Designing a minibinder for a component of the SF3b subcomplex of the U2 snRNP

Target sequence: MPPIRTRNKRKPPPDGFDDIEDTLLEFENKMKDAENAPHDGKRRNEVLWPIFQISHQRSRYIYDMYLKEGISRDLYDWLLKNKYADPLLIAKWKKQGYEKLCCLKCIQTKETNFGSTCICRVPKARMTGGNAVECVNCGCHGCASSD

Starting binder, 73 residues: GGGGELSEEERERREEIIDTLEDYYIQYRIIVALFKRKSKGKSKEERRELLREMREEVRELIREVRRYLRSVQ

Computed backbone of the complex, before any changes:
Amino acid sequence: MPPIRTRNKRKPPPDGFDDIEDTLLEFENKMKDAENAPHDGKRRNEVLWPIFQISHQRSRYIYDMYLKEGISRDLYDWLLKNKYADPLLIAKWKKQGYEKLCCLKCIQTKETNFGSTCICRVPKARMTGGNAVECVNCGCHGCASSD
Amino acid sequence: GGGGELSEEERERREEIIDTLEDYYIQYRIIVALFKRKSKGKSKEERRELLREMREEVRELIREVRRYLRSVQ
């Protein structure tokens, strides 16, 4: 075995990657389309909404596949290490009250004026006046666990 | 009334429906991936049984989607 030269330039992914590779490719293609989409008539934050949405969907897919034992712990850890999913967001989903959290920015209360969280965190049953709900970061219409 | 520009409330409602349908699509992709994993190394007969199970899960998902769509009319 020649220790200096190798035909493989990268490690192969863990077993089971082929079971989810086509779905991960779909997320990658959606991300590329979102990054290249025209910005006409959109507010600056609305330009980023699809990017956050796709990132959230991809993390949810990977985490749910792991919970359903559809991917091994080794593959799951490899996916997080290689940035296919957001480990900090997933960590929040494990905590009571955060099971549907749309993104980490929505709960950064200590760094904002008046300590407020995003309106998407307010349960719809506690809304007053029937106001429209749009997350400033991802455009979702609510991510409270009780909804 | 029907024509022209959507109200903000109607636009938001449509966006919520689309978001919900995307969540169902993700559930479908999970069902397919689980079938691929379970089917590895199985005999033809075992794969046929797993395919029946996957088809039943998809049928249940489609029923749930149809129930949802009726509820938001």
């Amino acid at each position: 075995m020649p220790p200096i030269r190798t035909r493989n330039k990268r490690k192969p992914p863990p077993d089971g990657f082929d079971d989810i590779e086509d779905t991960l490719l779909e997320f990658e293609n959606k991300m590329k389309d979102a990054e290249n989409a025209p910005h006409d008539g959109k507010r600056r934050n609305e330009v980023l909404w699809p990017i956050f949405q796709i990132s959230h969907q991809r993390s949810r897919y990977i985490y749910d596949m792991y919970l359903k034992e559809g991917i091994s712990r080794d593959l799951y850890d490899w996916l997080l290490k290689n940035k296919y999913a957001d480990p900090l967001l997933i960590a929040k989903w494990k905590k009571q009250g955060y099971e549907k959290l749309c993104c980490l920015k929505c709960i950064q209360t200590k760094e904002t004026n008046f300590g407020s969280t995003c309106i998407c965190r307010v349960p719809k049953a506690r809304m007053t006046g029937g106001n429209a709900v749009e997350c400033v970061n991802c455009g979702c219409h609510g991510c409270a666990s009780s909804d | 009334g029907g024509g022209g520009e959507l109200s903000e409330e109607e636009r938001e409602r449509r966006e919520e429906i689309i978001d919900t349908l995307e969540d169902y699509y993700i559930q479908y992709r999970i069902i397919v991936a689980l079938f691929k994993r379970k089917s590895k190394g199985k005999s033809k007969e075992e794969r046929r049984e797993l395919l029946r199970e996957m088809r039943e899960e998809v049928r249940e998902l489609i029923r749930e989607v149809r129930r949802y769509l009726r509820s938001v009319q």

The binder's first helix lies across the site. Its early turns meet target K124, A132, E134 and H141, its middle meets target F27, Q57, Y61, M65 and K68, and its later basic residues face target D18, D19, D22 and E26. All complexes here are modeled, and the binding outcomes are predicted from them, not measured. Each mutant is made from the best binder so far, the incumbent, and compared with it.

1. What happens with I to V at position 30, A to Y at 33, L to F at 34 and R to E at 63? The mutant greatly underperforms the starting design in silico and cannot be placed reliably. Binder I30, A33 and L34 originally cover target Y61, M65 and K68, while binder R63 has no steady contact. Reshaping three neighbors may spoil that fit.

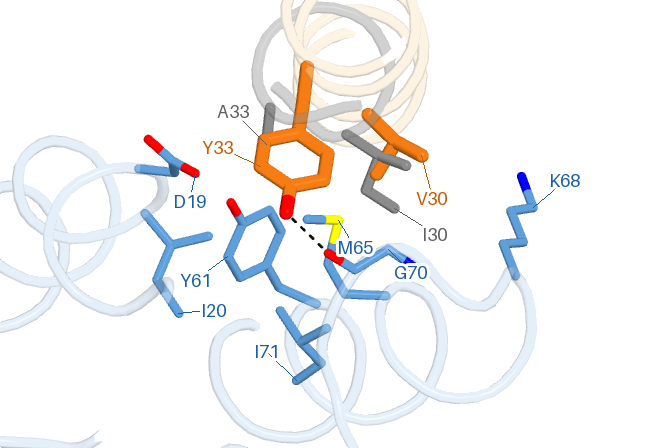
A to Y at position 33 and I to V at 30, with old side chains gray, new ones orange, and target residues including Y61, M65 and K68 blue. Here and below, any dashes link polar atoms that lie close in one sampled model; the text counts only contacts that most of the models share.

2. How does the binder fare with E to W at position 15, R to K at 29, I to L at 30 and L to Q at 34? It underperforms by a wide margin in silico, with no dependable pose. The mutations put at risk binder R29's salt bridges to target D22 and E26 and the packing around target K68, but their effects cannot be separated.

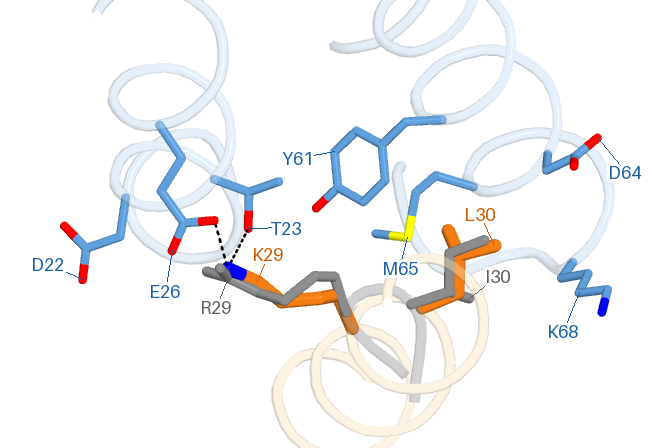
I to L at position 30 and R to K at 29, beside target D22, E26, Y61 and M65.

3. What does E to I at position 12 do? This mutant far outperforms the start in silico and becomes the incumbent. The glutamate rested against target A132; isoleucine contacts both A132 and E134, and binder D19 gains a hydrogen bond to target H141. A nonpolar side chain probably packs better here while removing negative charge near target E134.

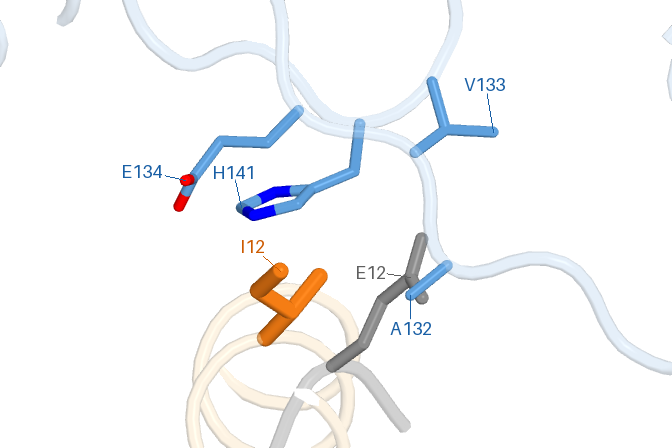
E to I at position 12, beside target A132, V133, E134 and H141.

4. What follows from I to K at position 30? The mutant underperforms heavily in silico, and its placement is uncertain. Isoleucine lay against target Y61, M65 and K68. Lysine plausibly brings a poorly tolerated charge to this largely nonpolar contact, beside another lysine.

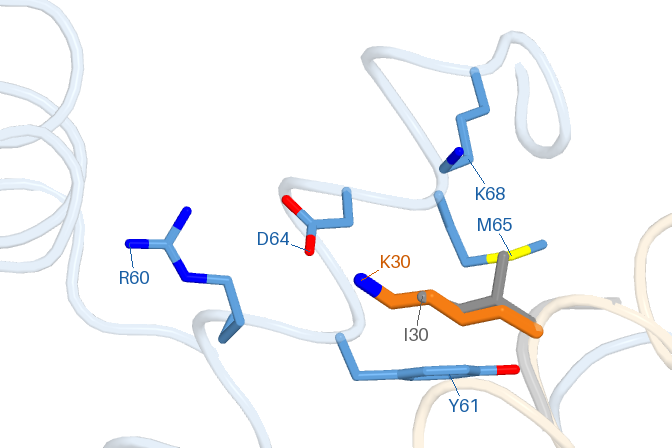
I to K at position 30, overlaid on the earlier pose beside target Y61, M65 and K68.

5. What about E to M at position 9, E to Q at 15, D to H at 19 and I to E at 30? In silico, the combination greatly underperforms. Binder H19 keeps a hydrogen bond to target H141 and adds one to Q53, while positions 9 and 15 make little contact. Binder E30 forms a salt bridge with target K68 but sits near target D64, so repulsion and charge burial may outweigh the gains.

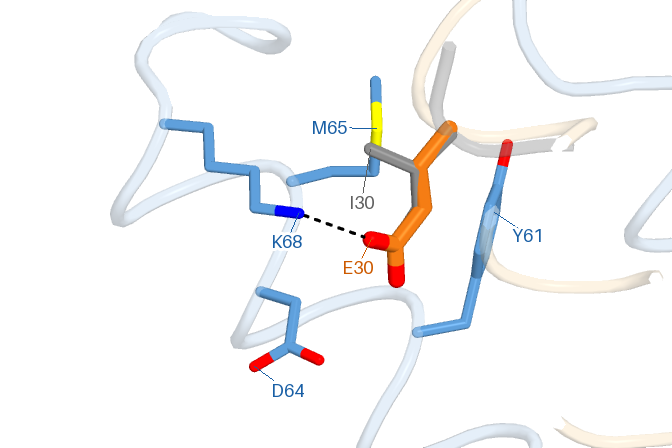
I to E at position 30, beside target Y61, D64, M65 and K68.

6. What comes of R to E at position 11, I to E at 12, A to Y at 33 and L to F at 34? The mutant underperforms sharply in silico and yields no trustworthy pose. Two residues that contacted target E134 become acidic, and two facing target M65 and K68 grow larger. Repulsion, crowding or both could be responsible.

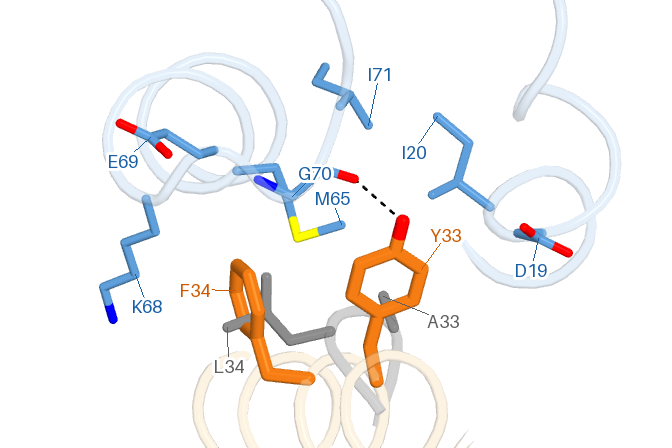
A to Y at position 33 and L to F at 34, beside target M65, K68 and G70.

7. How do E to Q at position 8, E to R at 9, E to S at 22 and L to I at 34 perform? They roughly match the incumbent in silico and are not kept. Binder I34 still meets target K68, while position 22 loses its hydrogen bond to target Q57. Binder E15 replaces binder D19 in bonding to target H141, so gains and losses may cancel.

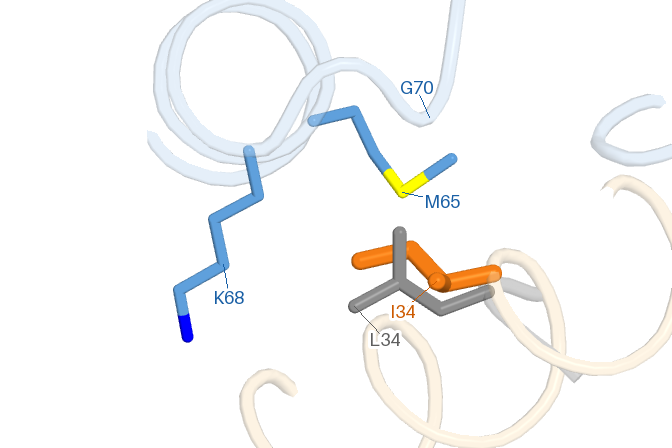
L to I at position 34, beside target M65, K68 and G70.

8. What results from R to E at position 11, I to E at 12, D to N at 19 and I to L at 30? This set underperforms severely in silico, leaving no reliable complex to inspect. The replaced residues touched target A132, E134, H141 and the Y61 patch, so several anchors may be disturbed together.

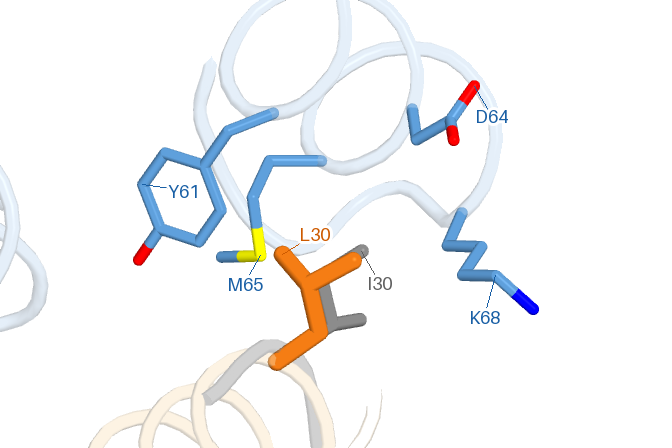
I to L at position 30, overlaid on the earlier pose beside target Y61, M65 and K68.

9. What is the effect of D to P at position 19? The mutant greatly underperforms in silico. The hydrogen bond to target H141 disappears, and binder R11 and I12 lose contact with target E134. Proline lacks a backbone amide hydrogen and may distort the helix, which would explain losses two turns away.

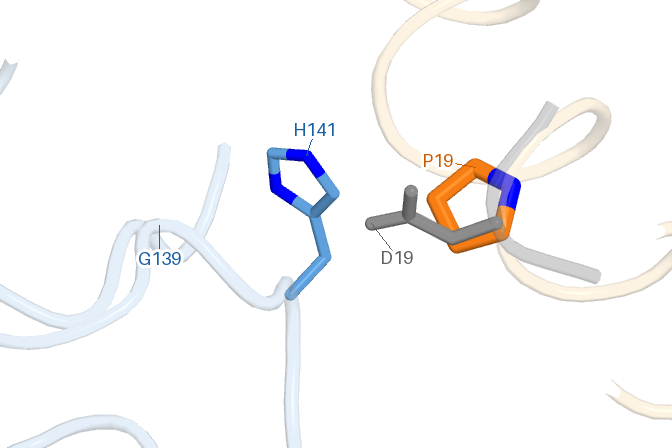
D to P at position 19, beside target G139 and H141.

10. What does R to E at position 11 do alone? It underperforms the incumbent in silico. Arginine formed a salt bridge with target E134, whereas glutamate finds no steady partner. Binder E8 also ceases to sit near that residue, but any relief from repulsion apparently fails to repay the lost pairing.

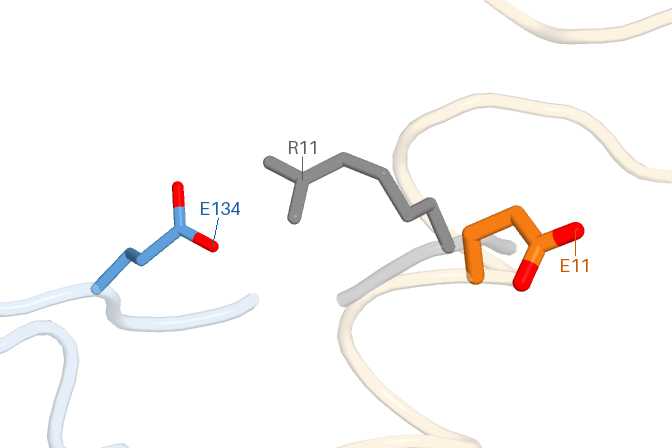
R to E at position 11, beside target E134.

11. How does D to E at position 19 fare? It outperforms in silico and joins I12 in the new incumbent. Aspartate hydrogen-bonded to target H141; glutamate does so too, while also bonding to its backbone and nestling against target C140 and H141. The extra methylene seems to give the same charge a more useful reach. Binder I30 also gains contact with target D64.

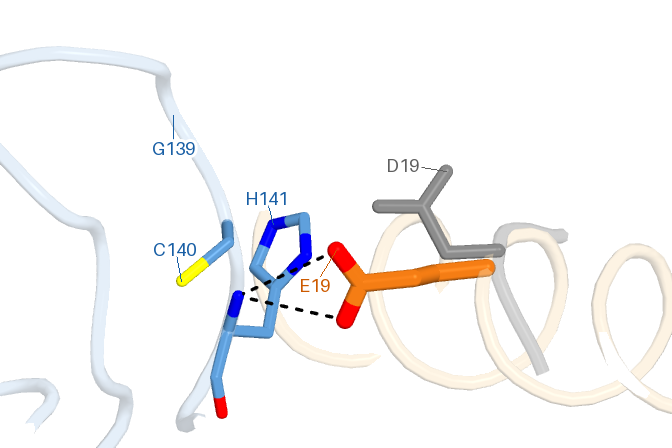
D to E at position 19, beside target G139, C140 and H141.

12. What happens with I to M at position 30? In silico, the mutant underperforms. Methionine touches the same target residues, Y61, D64, M65 and K68, but binder E19 loses its hydrogen bonds to target H141 and its contact with C140. Isoleucine's branched shape may help seat the helix for those distant contacts.

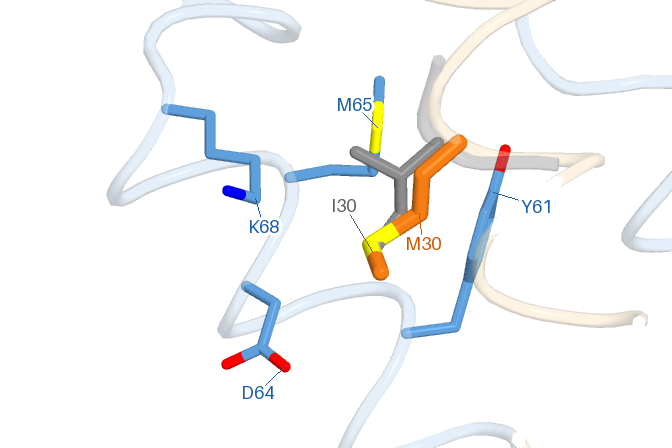
I to M at position 30, beside target Y61, D64, M65 and K68.

13. What about I to L at position 12, A to V at 33, R to L at 37 and K to R at 40? Together they underperform by a large margin in silico, with no credible pose. Three mutations are chemically mild, while the one at 37 removes a positive side chain beside target G70. The earlier contacts do not identify a cause.

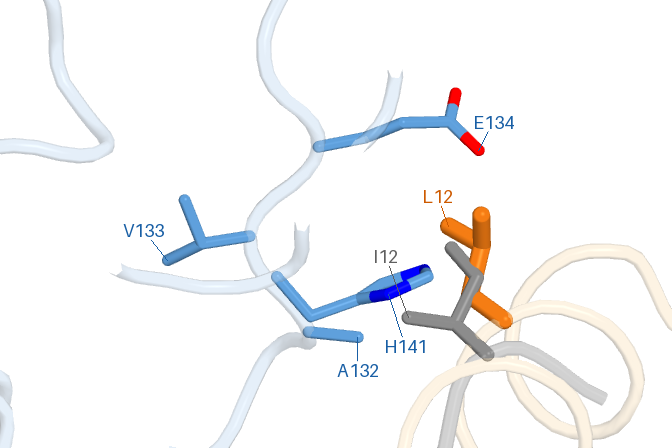
I to L at position 12, beside target A132, V133, E134 and H141.

14. What comes of E to A at position 15, E to M at 22, A to S at 33 and R to E at 55? The mutant outperforms in silico, and all four mutations pass into the incumbent. Binder A15 removes a negative charge near target E134, and binder M22 trades a hydrogen bond with target Q57 for packing. Binder S33 keeps contact with target M65 and adds a hydrogen bond to Y61, while position 55 still has no steady contact. Any of the first three could plausibly help, but none is tested alone.

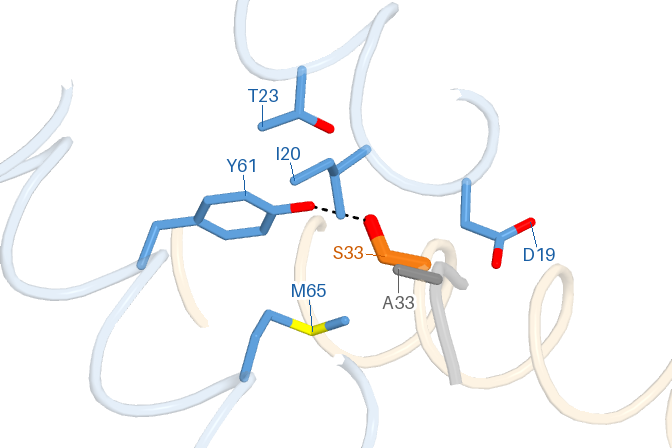
A to S at position 33, beside target T23, Y61 and M65.

15. How does the binder respond to R to E at position 11, E to N at 19, S to F at 33 and K to R at 40? It underperforms heavily in silico, and the pose shifts. The salt bridge to target E134 is lost, and binder N19 meets target Q53 and Q57 instead of H141. Binder F33 gives up the hydrogen bond to target Y61 and reaches target D19, I20 and G70. Lost anchors and added bulk may jointly displace the helix.

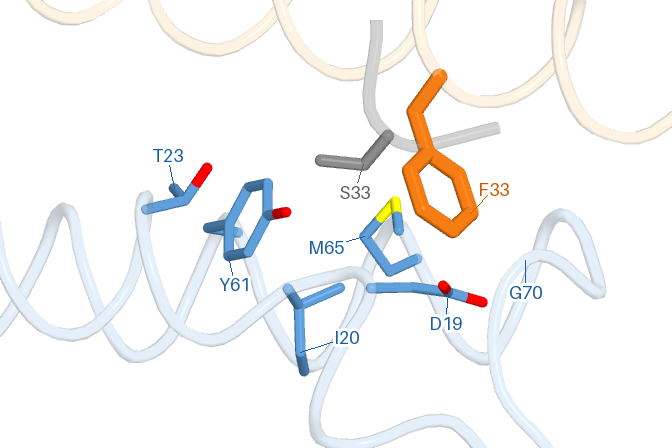
S to F at position 33, beside target D19, I20, Y61, M65 and G70.

16. What does E to Y at position 19 do? Tyrosine underperforms glutamate in silico. The ring lies against target Q53, C140 and H141 but makes none of the earlier hydrogen bonds to H141. Packing alone appears to be an inadequate substitute.

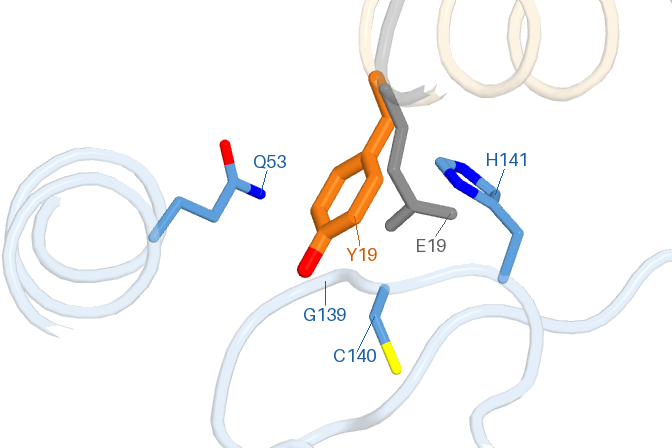
E to Y at position 19, beside target Q53, C140 and H141.

17. What follows from I to V at position 12? The mutant is about level in silico, so the incumbent keeps isoleucine. Both side chains contact target A132 and E134, suggesting that the smaller branched residue covers this spot adequately.

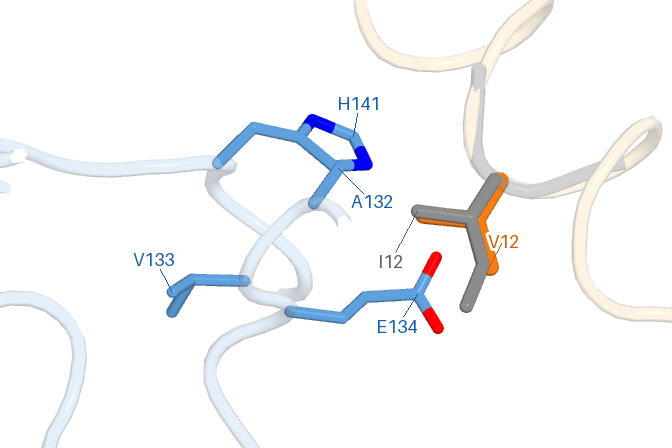
I to V at position 12, beside target A132, V133, E134 and H141.

18. How does L to F at position 34 fare alone? It underperforms the incumbent in silico. Leucine rests on target M65 and K68, and phenylalanine keeps both while adding G70. The contacts do not explain the decline, though the rigid ring may fit less comfortably.

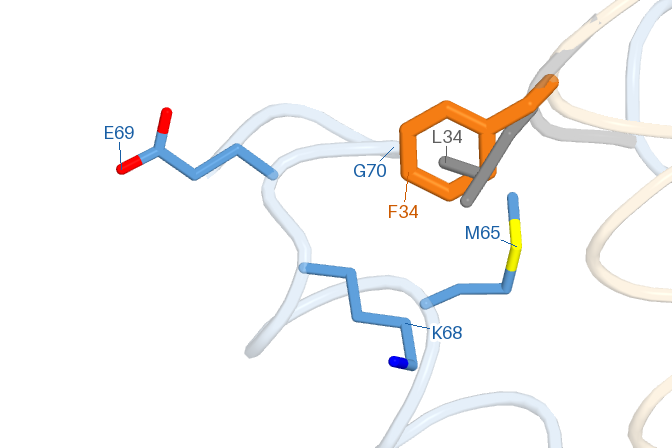
L to F at position 34, beside target M65, K68 and G70.

19. What results from I to L at position 12, M to I at 22, S to E at 33 and K to R at 36? In silico, this mutant greatly underperforms. Positions 12 and 22 keep their partners. Binder E33 hydrogen-bonds to target T23 and Y61, but position 36 loses target D19 and D22, and binder K40 loses its salt bridge to target D18. A new negative charge beside this acidic patch may contribute, though its effect is not isolated.

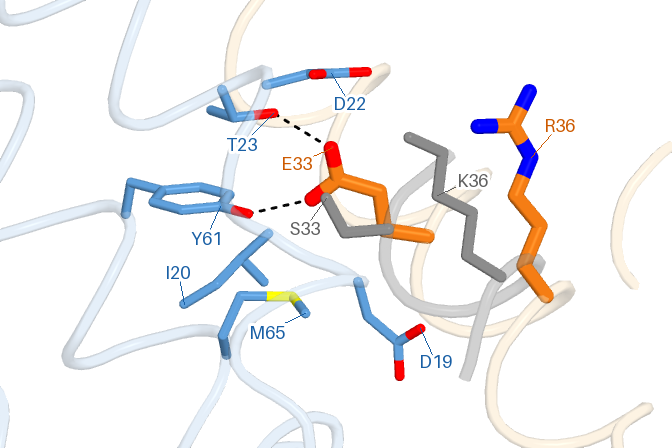
S to E at position 33 and K to R at 36, beside target D19, D22, T23 and Y61.

The best design overall is mutant 14, which far outperforms the start in silico. It carries E to I at position 12, E to A at 15, D to E at 19, E to M at 22, A to S at 33 and R to E at 55.

Final binder: GGGGELSEEERIRRAEIIETLMDYYIQYRIIVSLFKRKSKGKSKEERRELLREMEEEVRELIREVRRYLRSVQ

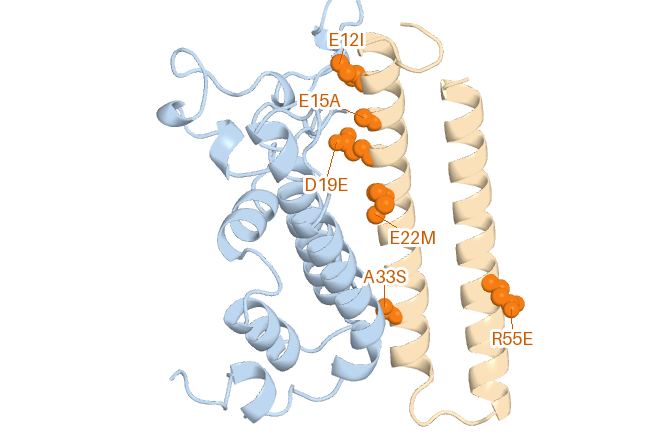
The final complex, with the target pale blue, the binder pale orange and side chains that differ from the start as orange spheres.

The predictions favor one long helix anchored at both ends and in the middle. Near the target's loops, single mutations support arginine at binder position 11 to pair with target E134, isoleucine or valine at 12 to cover target A132 and E134, and glutamate at 19 to hydrogen-bond with target H141.

Against target Y61, M65 and K68, they favor branched aliphatic side chains: isoleucine at binder position 30 and leucine at 34. Alanine at 15, methionine at 22 and a small hydrogen-bonding serine at 33 are supported only as a group. Binder R29, K36 and K40 supply positive charge to the target's acidic patch in the model, although none is varied alone.

The predictions disfavor glutamate at binder position 11 or 12, proline or tyrosine at 19, lysine or methionine at 30, and phenylalanine at 34. Aromatic or acidic residues at 33 are also suspect, on evidence from combined mutations only. Extra contacts do not reliably improve predicted binding; the favored side chains match the local charge and shape while preserving the contacts along the rest of the helix.